# An antibody against a helical corner of ribosomal protein bS20

The surface this antibody Fv covers is a corner of bS20, a protein of the bacterial small ribosomal subunit. One helix runs from charged residues into alanines and ends in a short turn, with two more helical stretches alongside.

Target: MANTHSAEKQNRKSQKNRTRNAHVMSTLRSSVRKFREAAASGNKDRTKQELAFAVRQIAKAASKGVIHKGQAARRISRLTKAATGAPQVQAKT

Starting antibody: VH: EVQLVQSGAEVKKPGASVKVSCKASGYTYTYTAMHWVRQAPGQGLEWIGGIILAEGFAIYRRKFQGRVTMTADTSTSTVYMELSSLRSEDTAVYYCARSLENALGYWGQGTLVTVSS VL: DVQVTQSPSSLSASVGDRVTITCRSSQSVNRNNYNNGLSWYLHKPGKAPQLLIYEVSNRASGVPDRFSGSGSGTDFTLTISSLQPEDFATYYCMQVYNYRLTFGQGTKVEIK

Backbone model:
């Protein structure tokens, strides 16, 4: 009886967490895409806005445990370098 | 101030290839798109393609698919356009241009490519 | 593929005239989309094209205030309120859509 109740509560919590994590990752991916589009378009002010939002979403994902904080730091560093024109990296077409 | 400096004029025979360079100076944002636009004698402006470093790809006008390759050397801030299987109708002035505010804000001086037998 | 059509193909005008050039696109413009924008250019023989108007209605740096852009949806207008001698040139509109660029065919403005 106690095991059955605990299992039902665990199932509801797991499903709620999966839905929240998927939403967090979807918002994160959308924010990075918008930043890349703004950067490509040459809109400096919008690029700064989109970077700030994308950085917040990456930090939020790390805070919620959706991604590792080490990974979050690397993602933020890469986006920030792209926005500021830090040392160039070779790109492929 | 942003400057785009292109390589010099070229004279080619039909069937050959040409590679035009475009070097950016005074520019710090490497992820901004770079496009190539040409104008043949008596014709309007025609987009050839662009290199979208922020996305990691090049995109070409369908008419040029299979004949054009665009590459970048980010260490020298230089982009290249190579057009192969040249025809007489490829005779044109070729411009590189860099995006600014969802438009082409910076332009190179142009490179005349003449294709004649 | 996006199609962009300018009207007229050419016009003759005098210094001081008000000049209007129209641009129609098969693809509606959304001004809050980094991959959908409309711009206007001036091109003189022997020179690189020059950006005049970006994002439908914003003048580029150094462009005189006699140049204005307007429009929405699929229909756009470049207006020169008082034509000057240096304004005799060919004008192009261009739409960026999903990283692809489409130029109008151009409008040649000639001295009458």
């Amino acid at each position: 009886m106690a095991n059955t109740h605990s299992a039902e509560k665990q199932n509801r919590k797991s499903q709620k967490n999966r839905t929240r994590n998927a939403h967090v990752m979807s918002t994160l991916r959308s924010s990075v895409r918008k930043f890349r589009e703004a950067a490509a378009s040459g809109n400096k002010d919008r690029t700064k806005q989109e970077l700030a939002f994308a950085v917040r979403q990456i930090a939020k994902a790390a805070s919620k445990g959706v991604i590792h904080k080490g990974q979050a730091a690397r993602r933020i560093s890469r986006l920030t370098k792209a926005a500021t024109g830090a040392p160039q990296v070779q790109a492929k077409t | 101030e942003v400057q785009l400096v292109q390589s010099g004029a070229e004279v080619k025979k039909p069937g050959a290839s040409v590679k035009v360079s475009c070097k950016a100076s005074g520019y710090t944002y490497t992820y901004t798109a770079m496009h190539w636009v040409r104008q043949a004698p008596g014709q309007g402006l025609e987009w050839i393609g662009g290199i979208i470093l922020a996305e990691g790809f090049a995109i070409y006008r369908r008419k040029f698919q299979g004949r054009v390759t665009m590459t970048a050397d980010t260490s020298t801030s230089t982009v290249y356009m190579e057009l192969s299987s040249l025809r007489s109708e490829d005779t044109a002035v070729y411009y590189c241009a860099r995006s600014l505010e969802n438009a082409l804000g910076y332009w190179g001086q142009g490179t005349l490519v003449t294709v004649s037998s | 593929d996006v199609q962009v059509t300018q009207s007229p193909s050419s016009l003759s005008a005098s210094v001081g005239d008000r000049v209007t050039i129209t641009c129609r696109s098969s693809q509606s413009v959304n001004r809050n989309n980094y991959n959908n924008g409309l711009s206007w250019y001036l091109h003189k023989p022997g020179k690189a094209p020059q950006l005049l108007i970006y994002e439908v209605s914003n003048r580029a740096s150094g462009v005189p205030d006699r140049f204005s852009g307007s429009g929405s949806g699929t229909d756009f207008t470049l207006t020169i309120s008082s034509l000057q001698p240096e304004d005799f040139a060919t004008y192009y509109c261009m739409q960026v859509y999903n990283y692809r660029l489409t130029f109008g065919q151009g409008t040649k403005v000639e001295i009458k």

All structures and outcomes here are inferred by computation, with nothing measured. Each step makes a few replacements in the reference, the best design so far. Numbering is sequential along each chain.

## The turn and the helix before it

Heavy-chain Glu101 hydrogen-bonds to target Asn43, heavy-chain Thr32 grazes the turn, and heavy-chain Ala58 has no steady contact. Is this binder improved by heavy-chain T32W, A58T and E101N? It appears not; predicted binding worsens. Asn101 keeps the backbone bonds to target Ser41 and Gly42 but loses Asn43, perhaps for lack of reach, and the pose shifts.

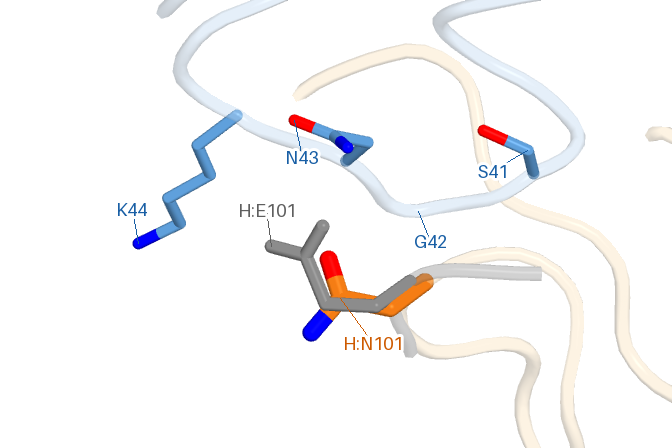
Heavy-chain E101N by target Ser41, Gly42 and Asn43, with the old side chain gray, the new orange and the target blue. Each close-up shows one of several predicted models, with close polar atoms joined by dashes; the discussion ignores those that don't recur across predictions.

Heavy-chain Glu55 sits near the like charge of target Glu37, heavy-chain Leu100 brushes the turn, and light-chain Val96 has no lasting partner. With heavy-chain E55D and L100V plus light-chain V96F, is the binder stronger or weaker than the reference? Stronger, by prediction, and it becomes the reference.

In a shifted pose, heavy-chain Asp55 forms a salt bridge with target Arg36, lies against Leu79 and bonds through its backbone to Arg78. Light-chain Phe96 covers target Ala40 and Ser41. Both the charge pairing and a ring laid over small side chains plausibly help, though neither is isolated.

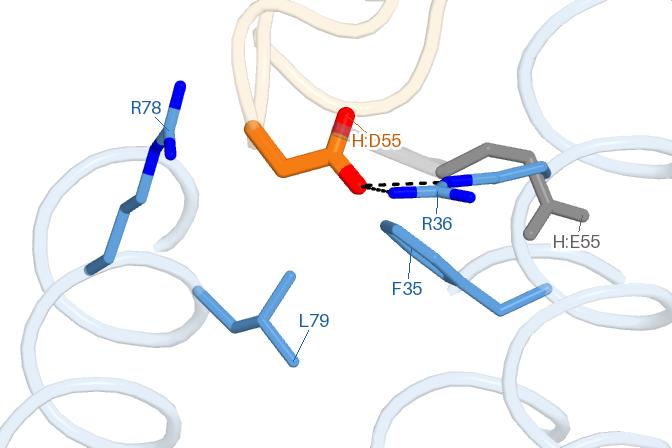
Heavy-chain E55D by target Arg36, Arg78 and Leu79, with the old binder laid onto the new pose.

## Around target Arg36

Light-chain Tyr99 lies along target Arg36, Glu37 and Ala40 and bonds to the Arg33 backbone. Is binding enhanced by light-chain Y99K with heavy-chain D55E and V100A? No, it is predicted to be greatly diminished. No reliable pose emerges, so contacts cannot explain why, though two of Arg36's partners change at once.

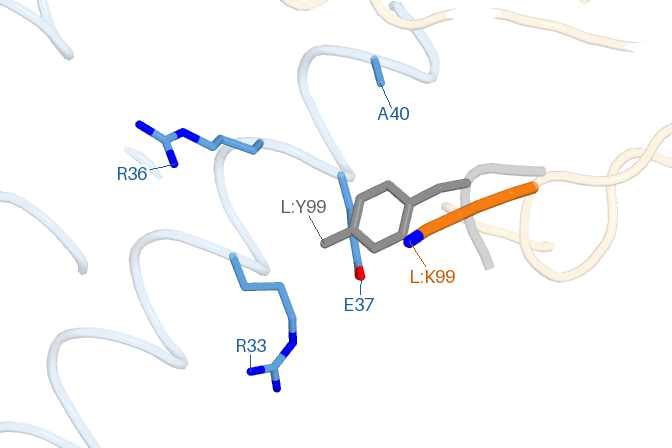
Light-chain Y99K by target Arg33, Arg36, Glu37 and Ala40.

Heavy-chain Ser99 bonds to the backbone of target Ala40, while heavy-chain Asp55 holds the salt bridge. Is the binder improved by heavy-chain D55P and S99A? Apparently not; modelled binding worsens. Pro55 loses steady contact, and Ala99 simply rests against target Ser41. Removing two polar links is the likely cost.

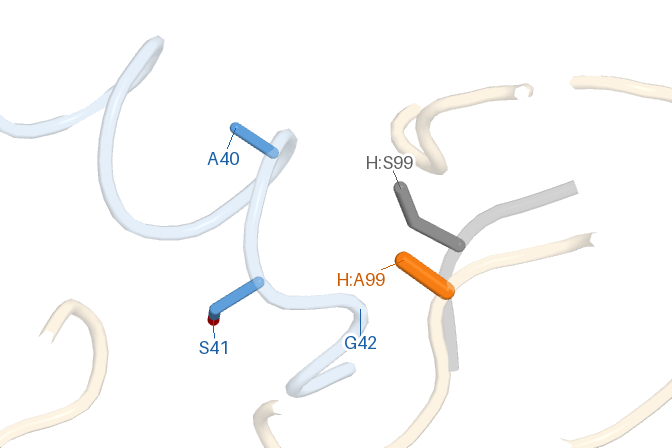
Heavy-chain S99A by target Ala40, Ser41 and Gly42.

Heavy-chain Gly26, in CDR-H1, makes no steady contact. Does heavy-chain G26T, with D55E at the salt bridge, give a stronger binder or a weaker one? A weaker one, as computed. Glu55 pairs with both target Arg36 and Arg75, but CDR-H1 loses packing against target Lys44, Lys48 and Leu51. The longer acid may keep its charge partner at the expense of fit elsewhere.

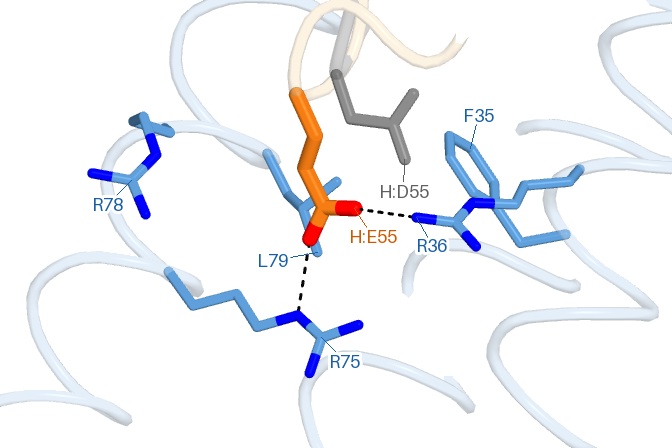
Heavy-chain D55E by target Arg36, Arg75 and Leu79.

## Both flanks of the helix

Light-chain Tyr34, in CDR-L1, spreads across target Glu37, Ala38, Ser41 and Arg46. Is binding enhanced by light-chain Y34F with heavy-chain V100Y at the turn? No, the prediction is essentially unaltered, and the reference stays. Heavy-chain Tyr100 still only skims the turn. Light-chain Phe34 disengages, while neighbouring Asn35 gains a bond to target Glu37's backbone that may compensate.

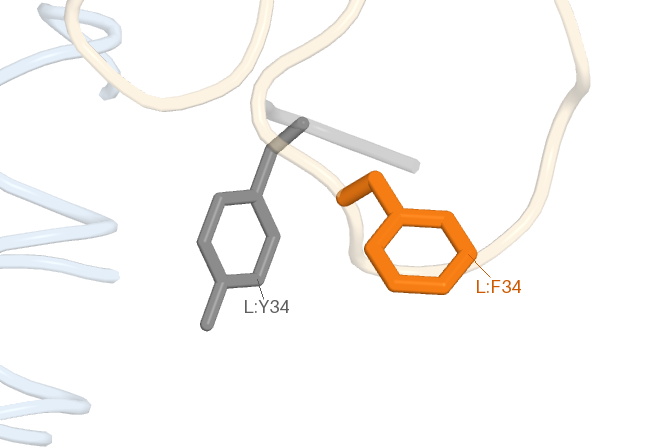
Light-chain Y34F, with the old binder laid onto the new pose and no target residue close enough to draw.

Heavy-chain G26D adds an acid at a noncontacting position, and D55N removes the one facing target Arg36. Is the binder improved? It appears not; predicted binding worsens sharply, leaving no trustworthy pose. A neutral amide cannot form the salt bridge, although the added charge could also contribute.

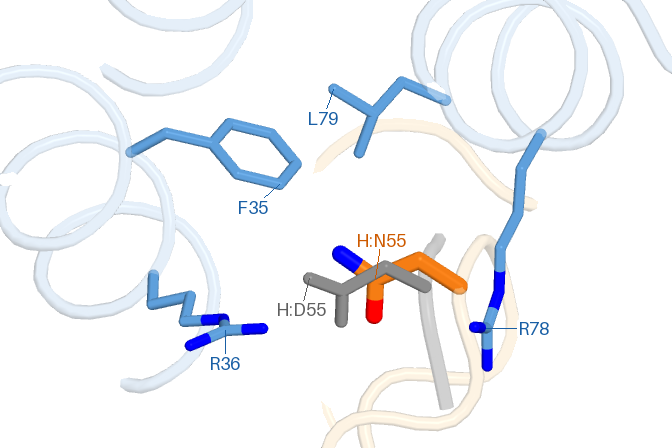
Heavy-chain D55N by target Arg36 and Leu79, with the variant laid onto the earlier pose.

Heavy-chain D55Y and light-chain Y99L replace two partners of target Arg36. Is this binder stronger or weaker? Weaker, the model suggests. Heavy-chain Tyr55 touches target Phe35 and Leu79 and hydrogen-bonds to Arg36, while light-chain Leu99 gives up target Arg33 and Ala40. Aromatic packing may be a poor substitute for a charge pair.

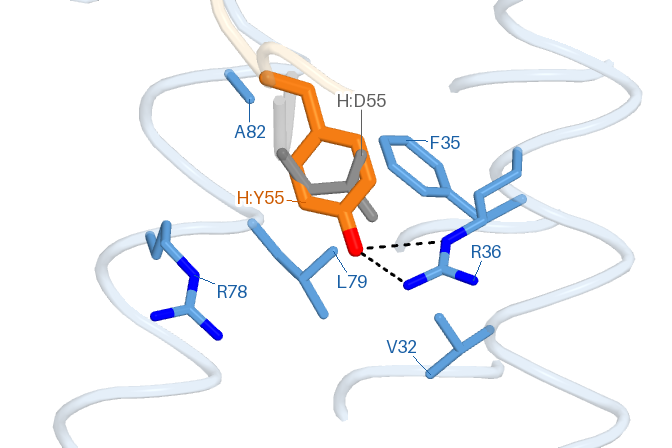
Heavy-chain D55Y by target Phe35, Arg36 and Leu79.

Is binding enhanced by light-chain Y34T, which removes the ring lying over target Glu37 and Ala38, together with heavy-chain G26T? No, computed binding is about the same. Neither threonine holds a contact. Heavy-chain His35 gains a bond to target Ala40's backbone, possibly offsetting the loss.

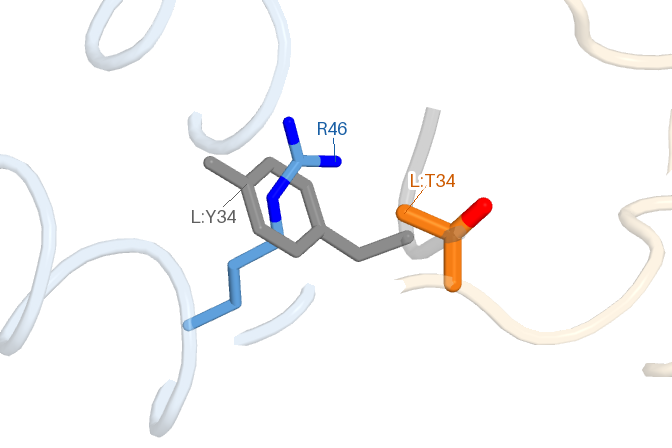
Light-chain Y34T by target Arg46, with the old binder laid onto the new pose.

Heavy-chain D55T, S99N and V100Q alter the salt bridge, the bond to target Ala40 and a glancing contact with the turn. Do they improve the binder? It seems not; predicted binding falls steeply. Without a dependable pose, blaming the lost polar links remains a guess.

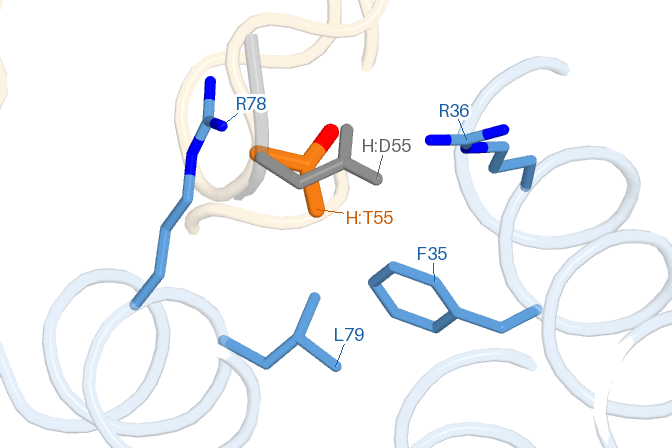
Heavy-chain D55T by target Arg36 and Leu79, with the variant laid onto the earlier pose.

## The C-terminal helix and tail

Heavy-chain Thr30 bonds to the backbone of target Ala82 and Ala83. Does heavy-chain T30Y, with G26H outside the contact area, make a stronger binder or a weaker one? Neither; it is predicted to bind equivalently. His26 finds no partner and Tyr30 only grazes target Ala82, suggesting those bonds are dispensable.

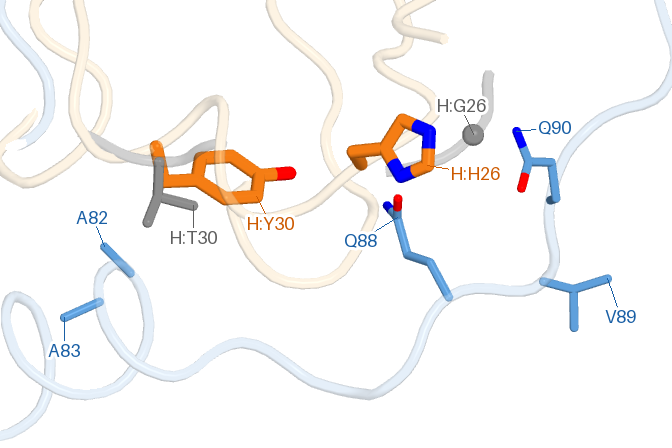
Heavy-chain T30Y and G26H with target Ala82, Ala83 and Gln88.

Heavy-chain Tyr27 rests on target Pro87, and heavy-chain Phe57 on target Arg36. Is binding enhanced by Y27R and F57I? No, modelled binding is diminished. Arg27 lets go, Ile57 hardly reaches its partner, and the pose shifts. Flat rings suit both proline and arginine, so either loss could matter.

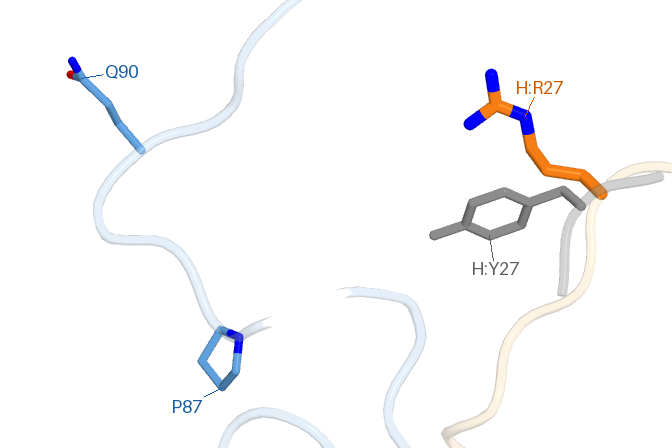
Heavy-chain Y27R by target Pro87 and Gln90.

## The Arg36 and Glu37 face

Heavy-chain D55W puts a bulky ring at the salt bridge, while light-chain Y34S removes the ring over target Glu37 and Ala38. Is the binder improved? It appears not; expected binding is far worse, with no credible pose. Since light-chain position 34 tolerates earlier replacements, the tryptophan is the likelier cause.

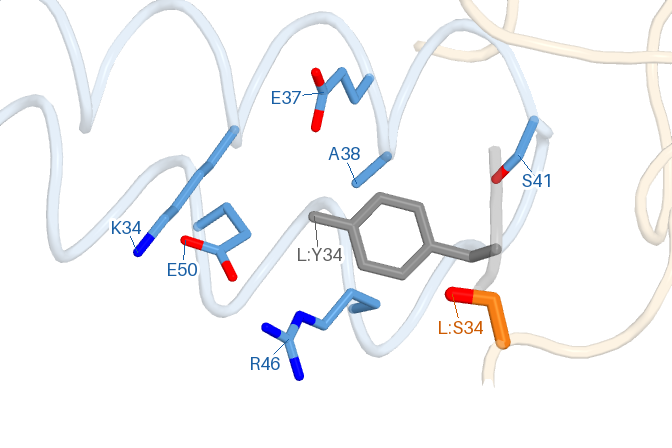
Light-chain Y34S by target Glu37, Ala38 and Arg46, with the variant laid onto the earlier pose.

Heavy-chain Gly56 just reaches target Arg78, and light-chain Asn35 brushes target Glu37. Is the variant with G56Q and N35Y stronger or weaker? Neither, by prediction. Light-chain Tyr35 settles against target Glu37 and Ala38, but packing elsewhere is both gained and lost, perhaps evening things out.

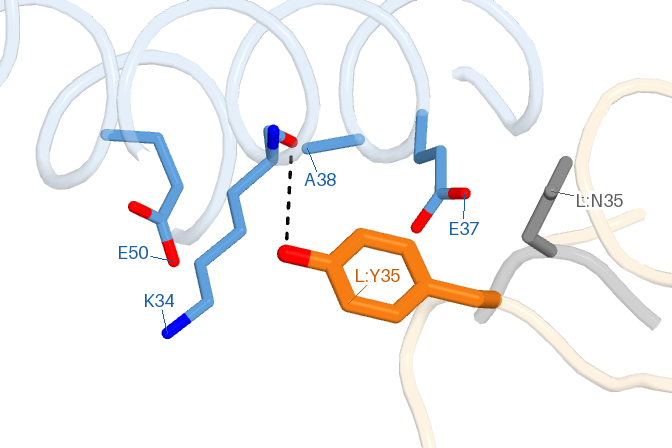
Light-chain N35Y by target Glu37 and Ala38.

Is binding enhanced by heavy-chain D55E and light-chain Y99H, both at positions touching target Arg36? No, it is diminished in the model. The salt bridge survives, but heavy-chain Ile52 and Ala54 lose their packing against target Ala40 and Phe35, and light-chain His99 misses target Arg33 and Ala40. Again, charge alone seems insufficient.

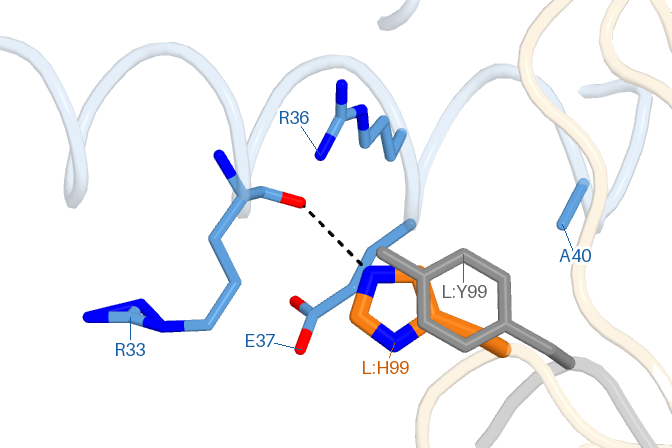
Light-chain Y99H by target Arg33, Arg36, Glu37 and Ala40.

## Around target Ala40 and Gly42

Heavy-chain Thr32 skims target Ala39 and Gly42, while light-chain Tyr99 lies along the helix. Is the binder improved by heavy-chain T32L and light-chain Y99S? It appears so; predicted binding strengthens, and this becomes the reference.

Heavy-chain Leu32 fits against target Gly42 and Thr47, and neighbouring Tyr31 gains target Lys44 and Ala82. Heavy-chain His35 bonds to target Ala40's backbone. Light-chain Ser99 keeps only faint contact, so better heavy-chain packing may drive the gain, though the smaller serine could also let the antibody settle.

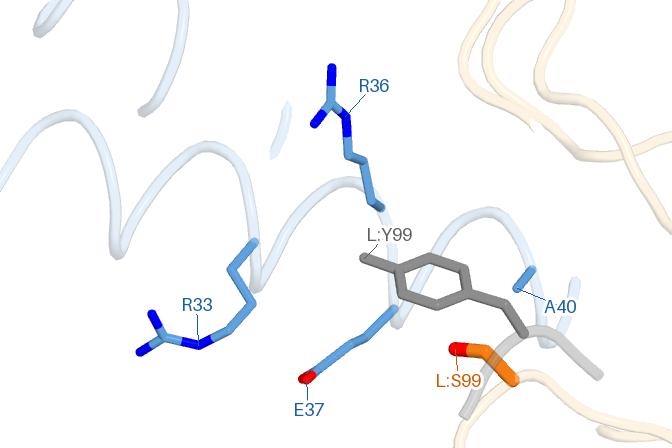
Light-chain Y99S by target Arg33, Arg36, Glu37 and Ala40.

Neither light-chain Tyr54, in the framework, nor Leu101, in CDR-L3, steadily touches the target. Do Y54Q and L101F give a stronger binder or a weaker one? A stronger one, as computed, and both carry forward. Light-chain Phe101 just meets target Ala40, and light-chain Asn35 now hydrogen-bonds to target Glu37. The direct contacts explain little, so the effect may be indirect.

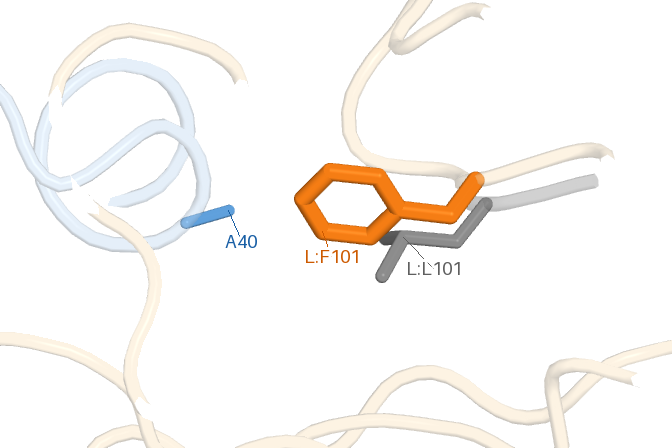
Light-chain L101F by target Ala40.

Heavy-chain Ala33 pairs backbone to backbone with target Ala39. Heavy-chain Ser99 bonds to the backbone of target Ala40 and Gly42, and heavy-chain Val100 grazes the turn. Is binding enhanced by A33W, S99T and V100L? No, it is predicted to be greatly diminished, and no convincing pose remains. All three side chains grow, which may crowd this close approach.

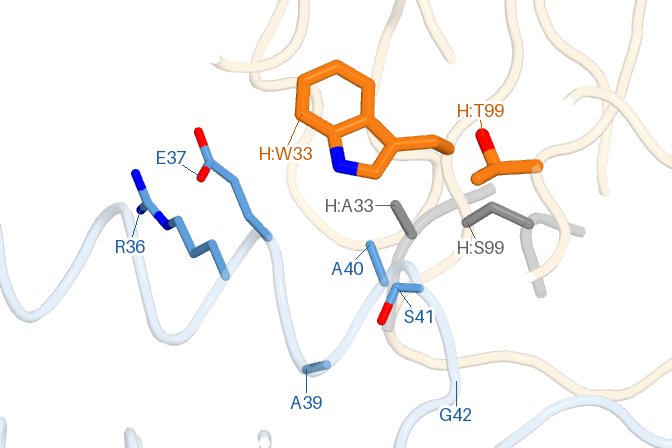
Heavy-chain S99T and A33W by target Ala39, Ala40 and Gly42.

## The whole interface

The best design carries heavy-chain T32L, E55D and L100V with light-chain Y54Q, V96F, Y99S and L101F. It is predicted to bind far better than the start, with moderate confidence in the modelled interface.

Its sequence: VH: EVQLVQSGAEVKKPGASVKVSCKASGYTYTYLAMHWVRQAPGQGLEWIGGIILADGFAIYRRKFQGRVTMTADTSTSTVYMELSSLRSEDTAVYYCARSVENALGYWGQGTLVTVSS VL: DVQVTQSPSSLSASVGDRVTITCRSSQSVNRNNYNNGLSWYLHKPGKAPQLLIQEVSNRASGVPDRFSGSGSGTDFTLTISSLQPEDFATYYCMQFYNSRFTFGQGTKVEIK

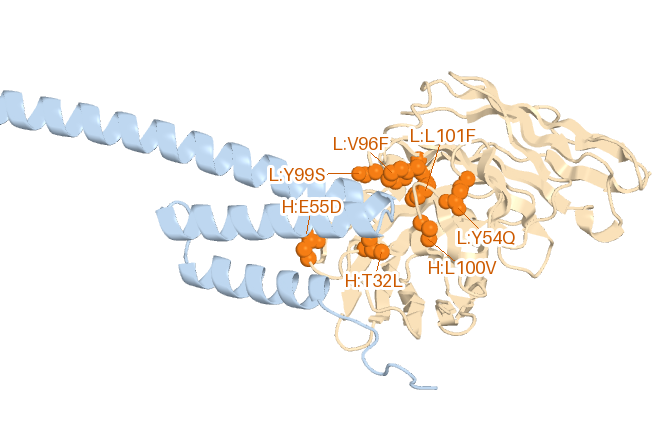
The final complex, with the target pale blue, the binder pale orange and side chains that differ from the start as orange spheres.

The predictions favor a short acid at heavy-chain position 55, facing target Arg36. Every variant that gives up this aspartate fares worse, even with glutamate, although each carries other replacements too.

They also favor a snug hold on the helix end and turn, with hydrogen bonds to the target backbone from heavy-chain Ala33, His35, Ser99, Glu101 and Asn102. Aromatic and hydrophobic side chains surround that hold: heavy-chain Tyr31 and Leu32 over target Lys44 and Thr47, heavy-chain Phe57 on target Arg36, and light-chain Phe96 over target Ala40 and Ser41.

Heavy-chain position 30 and light-chain position 34 look more forgiving, and light-chain position 99 can be small. The changes to avoid appear to lie in the heavy chain: replacing Asp55, stripping the rings from positions 27 and 57 together, and adding bulk around positions 33 and 99.